Reading a minibinder's interface with the MnmE G domain

The surface this binder covers is a patch of greasy side chains on strands and loops, bordered by charged residues and exposed backbone. It belongs to the TrmE-type G domain of MnmE, a tRNA modification GTPase, from Ruthia magnifica subsp. Calyptogena magnifica. The binder has 67 residues in three helices, and the second and third face the target.

Target sequence: GLNVVIAGKPNAGKSSLLNALTQESSAIVTDIAGTTRDVLKETICVNGMPLNIIDTAGLHDSDDKIEKEGIKRAHFEIERADVVLMVFDAQDDKPDFSILPKNIDDQPLLLIKNKVDLISGAVKKEMINNIVQLSISAKHSKGMELLRKELSDIAG

Starting binder: MIEEIEAELKRLAKAGAKGKDFILLMQEIDAAYYEVAKEPDPEEKLAELKALKDEAWDEMVEKAKRQ

Predicted structure:
Amino acid sequence: GLNVVIAGKPNAGKSSLLNALTQESSAIVTDIAGTTRDVLKETICVNGMPLNIIDTAGLHDSDDKIEKEGIKRAHFEIERADVVLMVFDAQDDKPDFSILPKNIDDQPLLLIKNKVDLISGAVKKEMINNIVQLSISAKHSKGMELLRKELSDIAG
Amino acid sequence: MIEEIEAELKRLAKAGAKGKDFILLMQEIDAAYYEVAKEPDPEEKLAELKALKDEAWDEMVEKAKRQ
């Protein structure tokens, strides 16, 4: 299946994004979901396409020791990903890119501007200098069809 | 650090830089922001880093419009 890493700050709405993706899923493998504070892994099926979803923990959040291990695991998963979803809160205006490793190879990177309902923003897809940005509201399942299409296109 | 970031931004703006190049520069800016926040009296440097990130983002968006 396609390895999809969901990266972003704890308040970006990564859990809501995962939940919205699973609404169409026919199966959820929960034996990976027990990974806390570092990485959350789940396998779901969207439009017949198996996705391995890896949710990185918040990297600037709590205990310095836990944060450093979380950063290492996040970088490891990002470097192995088939696609990285960089999720940020629309209220922040721009993503916090500090979570990304210093060297991002050729993996597709999608910017996910979440919570656009809080700024009265529209659901849309934009191309920003060869980078896809999707404006969505995962909590309300708005714009999810745009994300599913992008993931299907990457999977081929 | 700030001077090096500013120089790299100017280089990317002049070159045919791609969105990922600007994202990597902004990753450096965001990482520097967290380190500078730990310094005594960091406010001027934080403002400079924020302005550089805003400029880098705007350059990335403007290059998309010109292409």

Every structure and outcome here is computed, and none is measured. Each variant is built on the reference, the best design so far, and its edits carry forward only if it becomes the new reference. Edits are always to the binder, and target residues are identified as such.

What happens with F22->H, K53->E, D54->Y and M60->Y? Predicted affinity is far lower, and the starting design remains the reference. There, K53 lies against target K94, D54 forms a salt bridge with that same lysine, and M60 rests on target I128. The variant cannot be placed reliably on the target. Losing the salt bridge or crowding position 60 could contribute, but the four edits cannot be separated.

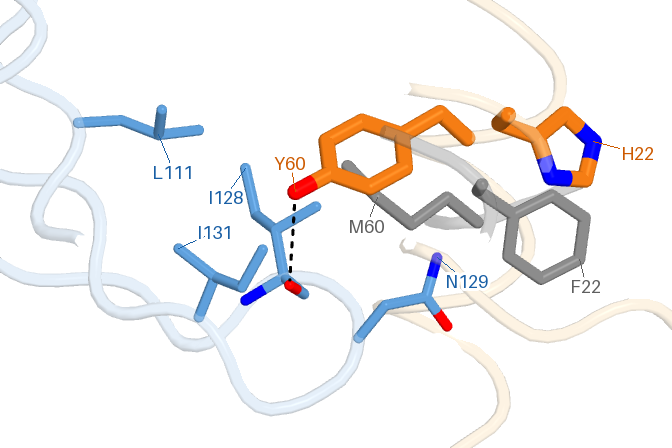
M60->Y and F22->H beside target L111, I128, N129 and I131, with old side chains gray, new ones orange and target residues blue. Each close-up shows one of several predicted models, with close polar atoms joined by dashes; the text goes by what most predictions agree on, which may be fewer bonds.

How do Q27->A, Y34->K, E44->A and A64->G fare? Predicted affinity is about the same, so the reference stays. A27 still touches target F97 and L100 but cannot make glutamine's hydrogen bond to the L100 backbone. K34 holds target S98 while giving up tyrosine's contacts with target H60 and D96. Nearby, K38 gains salt bridges to target D64 and E67, so gains and losses may cancel.

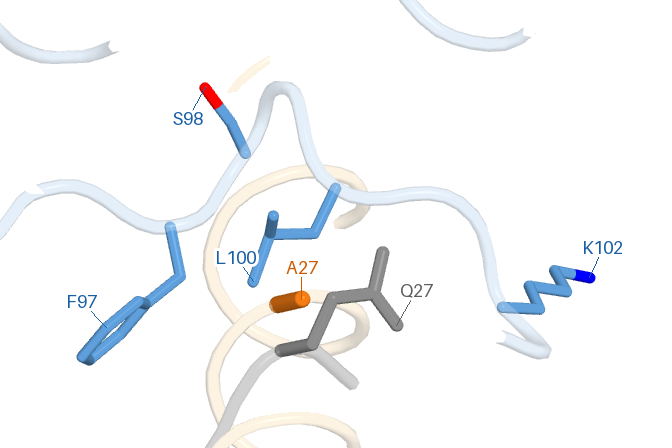
Q27->A with target F97, S98, L100 and K102.

What about Q27->A and A64->G together with E6->K? Predicted affinity is higher, and this variant becomes the reference. A27 again meets target F97 and L100, G64 gives up alanine's contact with target I128, and K6, on the first helix, has no lasting partner on the target. These contacts do not explain the gain, although smaller side chains may let the helices settle more comfortably.

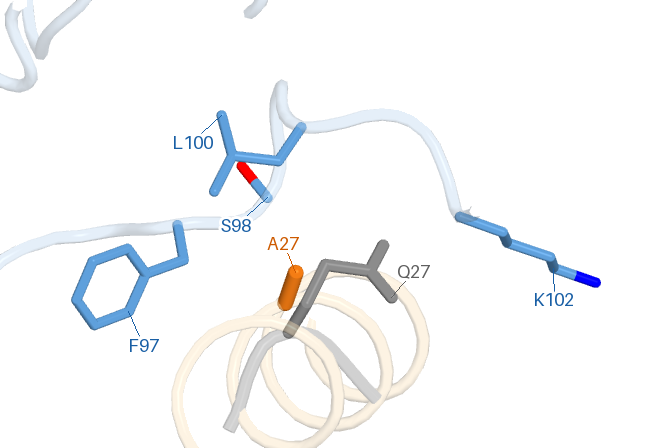
Q27->A among target F97, S98, L100 and K102.

Where do M26->V and M60->H lead? To far lower predicted affinity, with no dependable bound arrangement. In the reference, M26 rests on target F97 and M60 on target I128. Methionine is long, flexible and nonpolar, whereas valine is short and less suited to helices, and histidine is more polar. Either edit could spoil the fit.

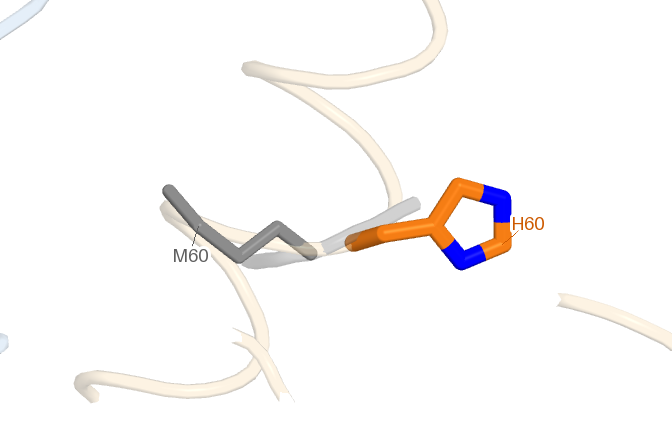
M60->H, with the reference binder laid onto the variant's pose.

What comes of G19->M, I23->L, W57->Y and G64->Q? This set has far lower predicted affinity. W57 spans target K94, P95, F97 and L111, of which the smaller tyrosine retains only K94. L23 misses target L109, and K20 loses its hydrogen bonds to the backbone of target D105 and Q107. M19 and Q64 add contacts around target N129, apparently too little to offset a thinner hydrophobic core.

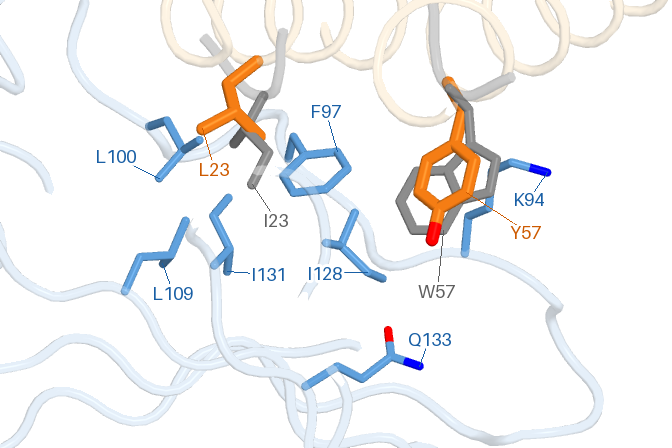
I23->L and W57->Y with target K94, F97, L109 and I131.

How does the binder respond to K18->S, M26->I, K38->R and K53->Y? Its predicted affinity is lower. The edited sites look sound: I26 and Y53 preserve the old contacts, and R38 forms salt bridges with target D64 and E67. Elsewhere, however, W57 loses target L111 and Y34 loses target H60. Close aromatic packing may be worth more here than extra charge pairs at the rim.

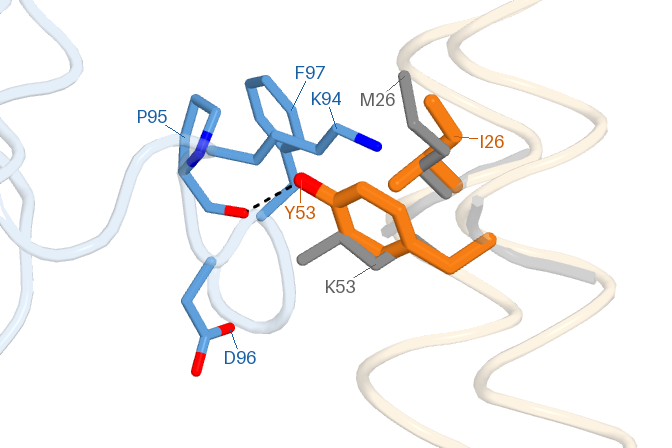
K53->Y and M26->I beside target K94, P95, D96 and F97.

What do K20->R and L24->N do? They leave predicted affinity essentially unchanged and are not kept. R20 still hydrogen-bonds to the backbone of target I104 and Q107, though no longer to that of D105. N24 exchanges leucine's nonpolar contact with target I104 for a hydrogen bond to target D105, and E28 pairs with target K102. It looks like an even trade along this loop.

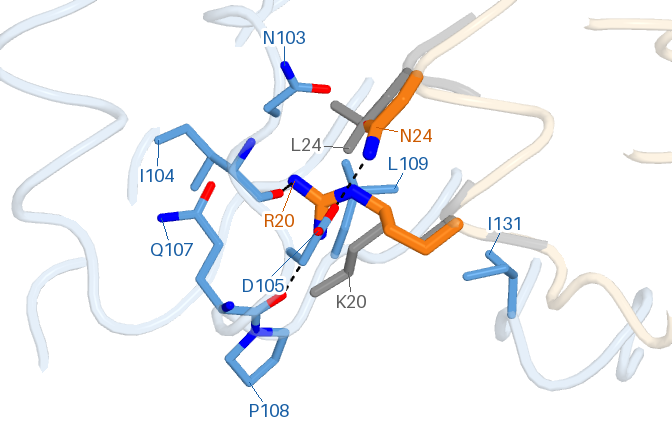
K20->R and L24->N with target I104, D105, Q107 and L109.

What follows from K53->Y and W57->D? Predicted affinity is far lower, and the model finds no convincing placement. Aspartate puts a small, charged group where tryptophan covered target P95, F97 and L111, and burying a charge is costly. That makes it the likelier cause, especially as Y53 preserves its local contacts in the earlier variant, though neither edit is tested alone.

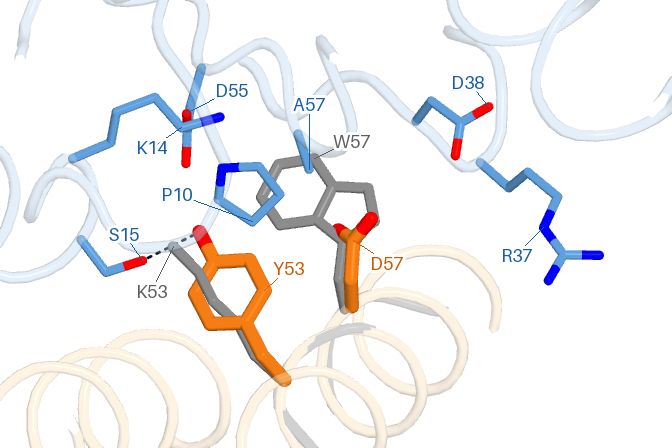
K53->Y and W57->D, with the reference laid onto the variant's pose, near target K14, R37, D38 and D55.

And A17->T, K20->I, A27->I and W57->Q? Again predicted affinity is far lower, and the binder's position is too uncertain to read new contacts. Isoleucine cannot reproduce the hydrogen bonds from K20 to the backbone of target I104, D105 and Q107, and it adds bulk at position 27. Glutamine lacks tryptophan's broad face, a plausible problem given the other variants at position 57.

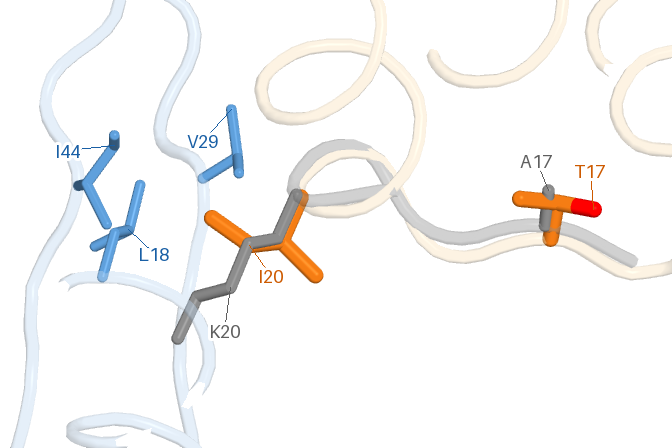
K20->I and A17->T, with the reference laid onto the variant's pose, near target L18, V29 and I44.

How does the pair A17->S and K20->L compare? Predicted affinity is slightly higher, enough to make this the reference. S17, in the loop before the second helix, gains a backbone hydrogen bond with target N129. L20 gives up lysine's hydrogen bonds and only grazes target I104, D105, L109 and I131. Those bonds thus seem dispensable here, though the source of the small gain is unclear.

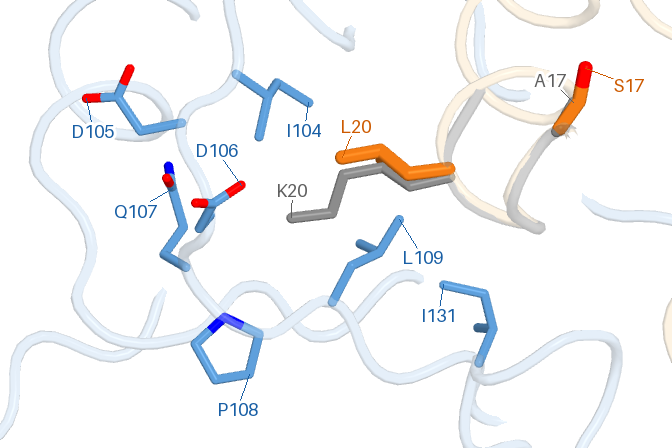
K20->L and A17->S with target I104, D105, Q107, L109 and I131.

What is the effect of S17->A, Y34->K and K38->G? The result is lower predicted affinity. K34 makes a salt bridge with target D96 and hydrogen bonds with target H60 and S98, but of tyrosine's packing against all three, only that on S98 survives. A17 loses the bond to target N129, and I23 parts from target L109. Glycine at 38 may also loosen the helix.

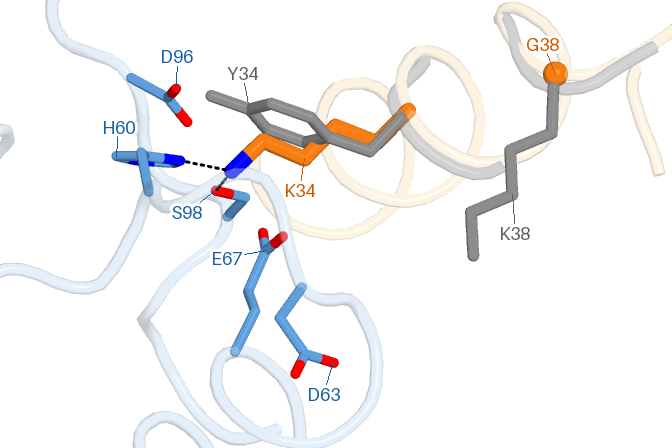
Y34->K and K38->G with target H60, E67, D96 and S98.

Where do M1->Q, S17->A and D21->E leave the design? Predicted affinity is level with the reference, which stands. Positions 1 and 21 have no persistent target contact before or after, and glutamate preserves aspartate's charge. This time A17 retains the backbone hydrogen bond with target N129, so that bond does not require serine.

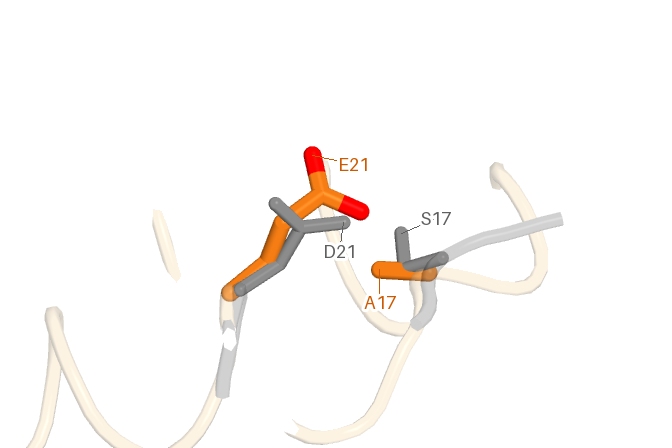
S17->A and D21->E on the binder.

What happens under S17->Y, Y34->R and K53->F? Predicted affinity comes out lower. R34 hydrogen-bonds to target S98 but does not cover target H60 and D96 as tyrosine did. F53 reaches target F97 while losing lysine's hydrogen bond to the backbone of target P95, and Y17 only brushes target N129. Each edit gives something up, so the cost may be shared.

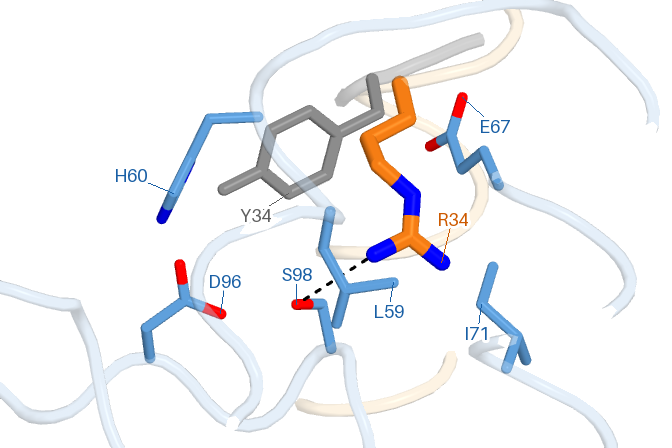
Y34->R with target H60, E67, D96 and S98.

How do S17->A, L20->K, D21->K and K63->V play out? Predicted affinity is higher, and all four enter the reference. K20 again hydrogen-bonds to the backbone of target I104, D105 and Q107, while K21 adds a salt bridge with target D105. A17 keeps its backbone bond, and V63 hardly meets the target. Replacing an acid with a base beside this acidic loop is a plausible source of the gain, though it is not isolated.

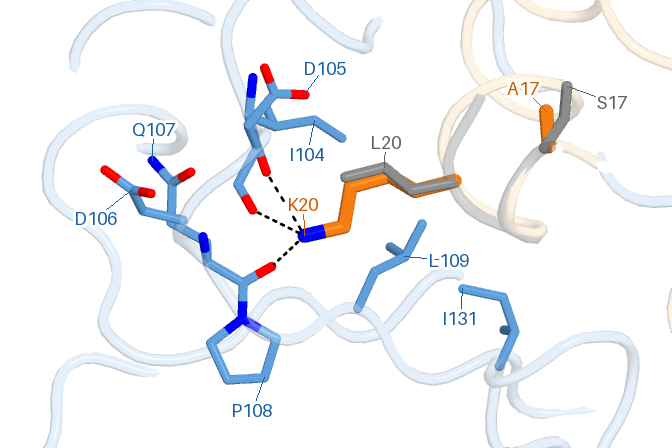
L20->K and S17->A with target I104, D105, D106 and Q107.

What do L24->W and G64->N bring? Far lower predicted affinity. W24 lies on target P101 and K102 instead of I104, and K20 also loses its hold on target I104. N64 adds hydrogen bonds to the backbone of target M127 and N129, much as glutamine did there. Extra bulk at either site may shift the binder, which would fit the distant Y34 losing target H60.

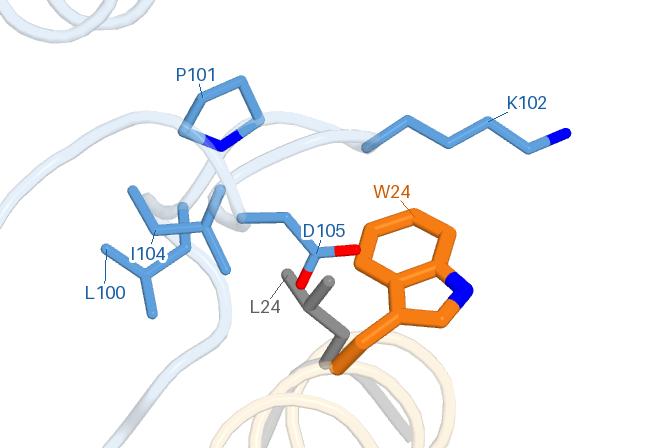
L24->W with target L100, P101, K102, I104 and D105.

What about A27->G with M60->Y? Here predicted affinity is lower. Without alanine's methyl group, position 27 only skims target F97, and glycine tends to destabilize a helix. Y60 maintains contact with target I128 and N129 and adds a hydrogen bond to the I128 backbone, but W57 loses target L111. The larger ring may be disturbing the neighboring tryptophan.

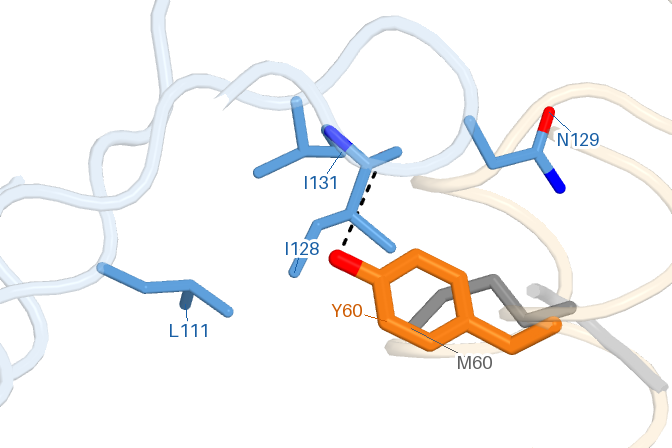
M60->Y with target L111, I128, N129 and I131.

How does a variant with I23->W, M26->L and Y34->N do? Its predicted affinity is far lower. W23 and L26 keep the same target partners, but the short N34 loses target H60 and D96 and scarcely reaches S98. W57 also parts from target L111, and K38 from target D64. The missing tyrosine and crowding by W23 are both reasonable suspects.

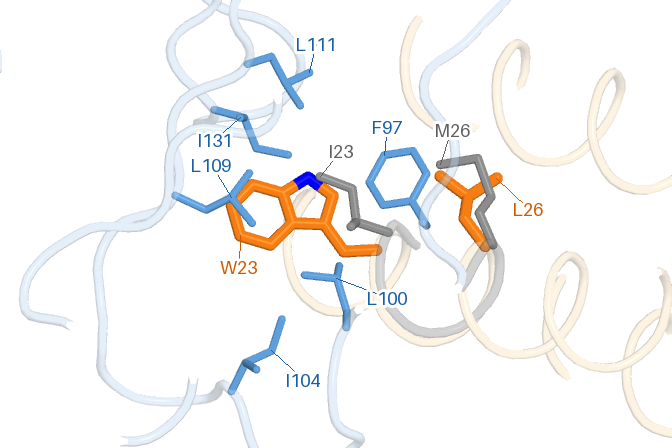
I23->W and M26->L with target F97, L109, L111 and I131.

What results from A17->S, K20->R and F22->Y? Predicted affinity is lower. R20 bonds to the backbone of target D105 and Q107 but loses target I104, while positions 17 and 22 engage the target as before. The unedited Y34 trades target H60 and D96 for E67. Since arginine at 20 is tolerated in an earlier variant, that shift may matter more than the arginine's own contacts.

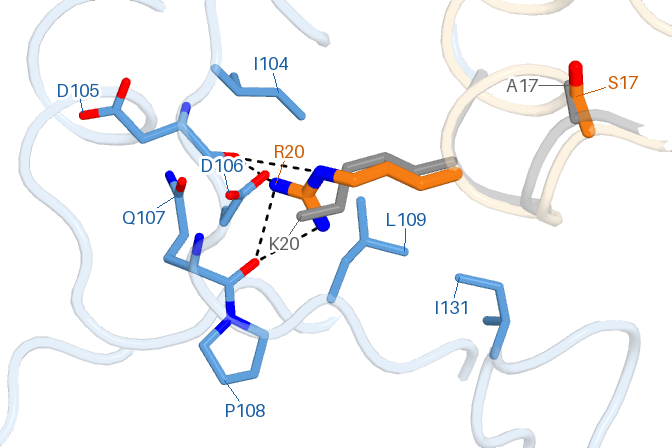
K20->R and A17->S with target I104, D105, D106 and Q107.

The best design overall is the variant made with S17->A, L20->K, D21->K and K63->V. Its net differences from the start are E6->K, D21->K, Q27->A, K63->V and A64->G. Its predicted affinity is far higher than the starting binder's, and its interface is modelled with confidence.

Final binder: MIEEIKAELKRLAKAGAKGKKFILLMAEIDAAYYEVAKEPDPEEKLAELKALKDEAWDEMVEVGKRQ

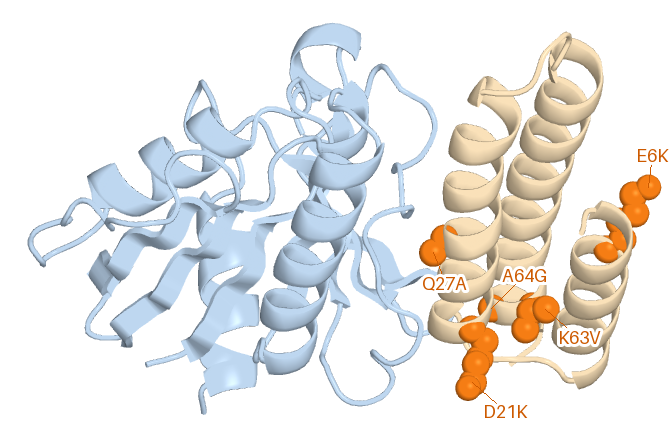
The final complex, with the target pale blue, the binder pale orange and side chains that differ from the start as orange spheres.

The predictions favor a closely fitted nonpolar core around target F97, built from binder I23, M26, A27 and W57, with L24 on target I104 and M60 on target I128. Tryptophan at 57 has the strongest case, since every variant replacing it has far lower predicted affinity, although always alongside other edits. Small residues are favored at 27 and 64, alanine and glycine respectively.

Around that core, the predictions favor tyrosine at 34 across target H60, D96 and S98, lysines at 20 and 21 facing the loop around target D105, and K53 and D54 beside target K94. Position 20 allows some latitude, while small residues at 17 and 19 suit the backbone bonds with target N129. They disfavor designs that shrink W57 or Y34, replace either interface methionine, or add bulk at 23, 24 or 64. On this surface, extra hydrogen bonds and salt bridges seldom raise predicted affinity when the core packing is disturbed.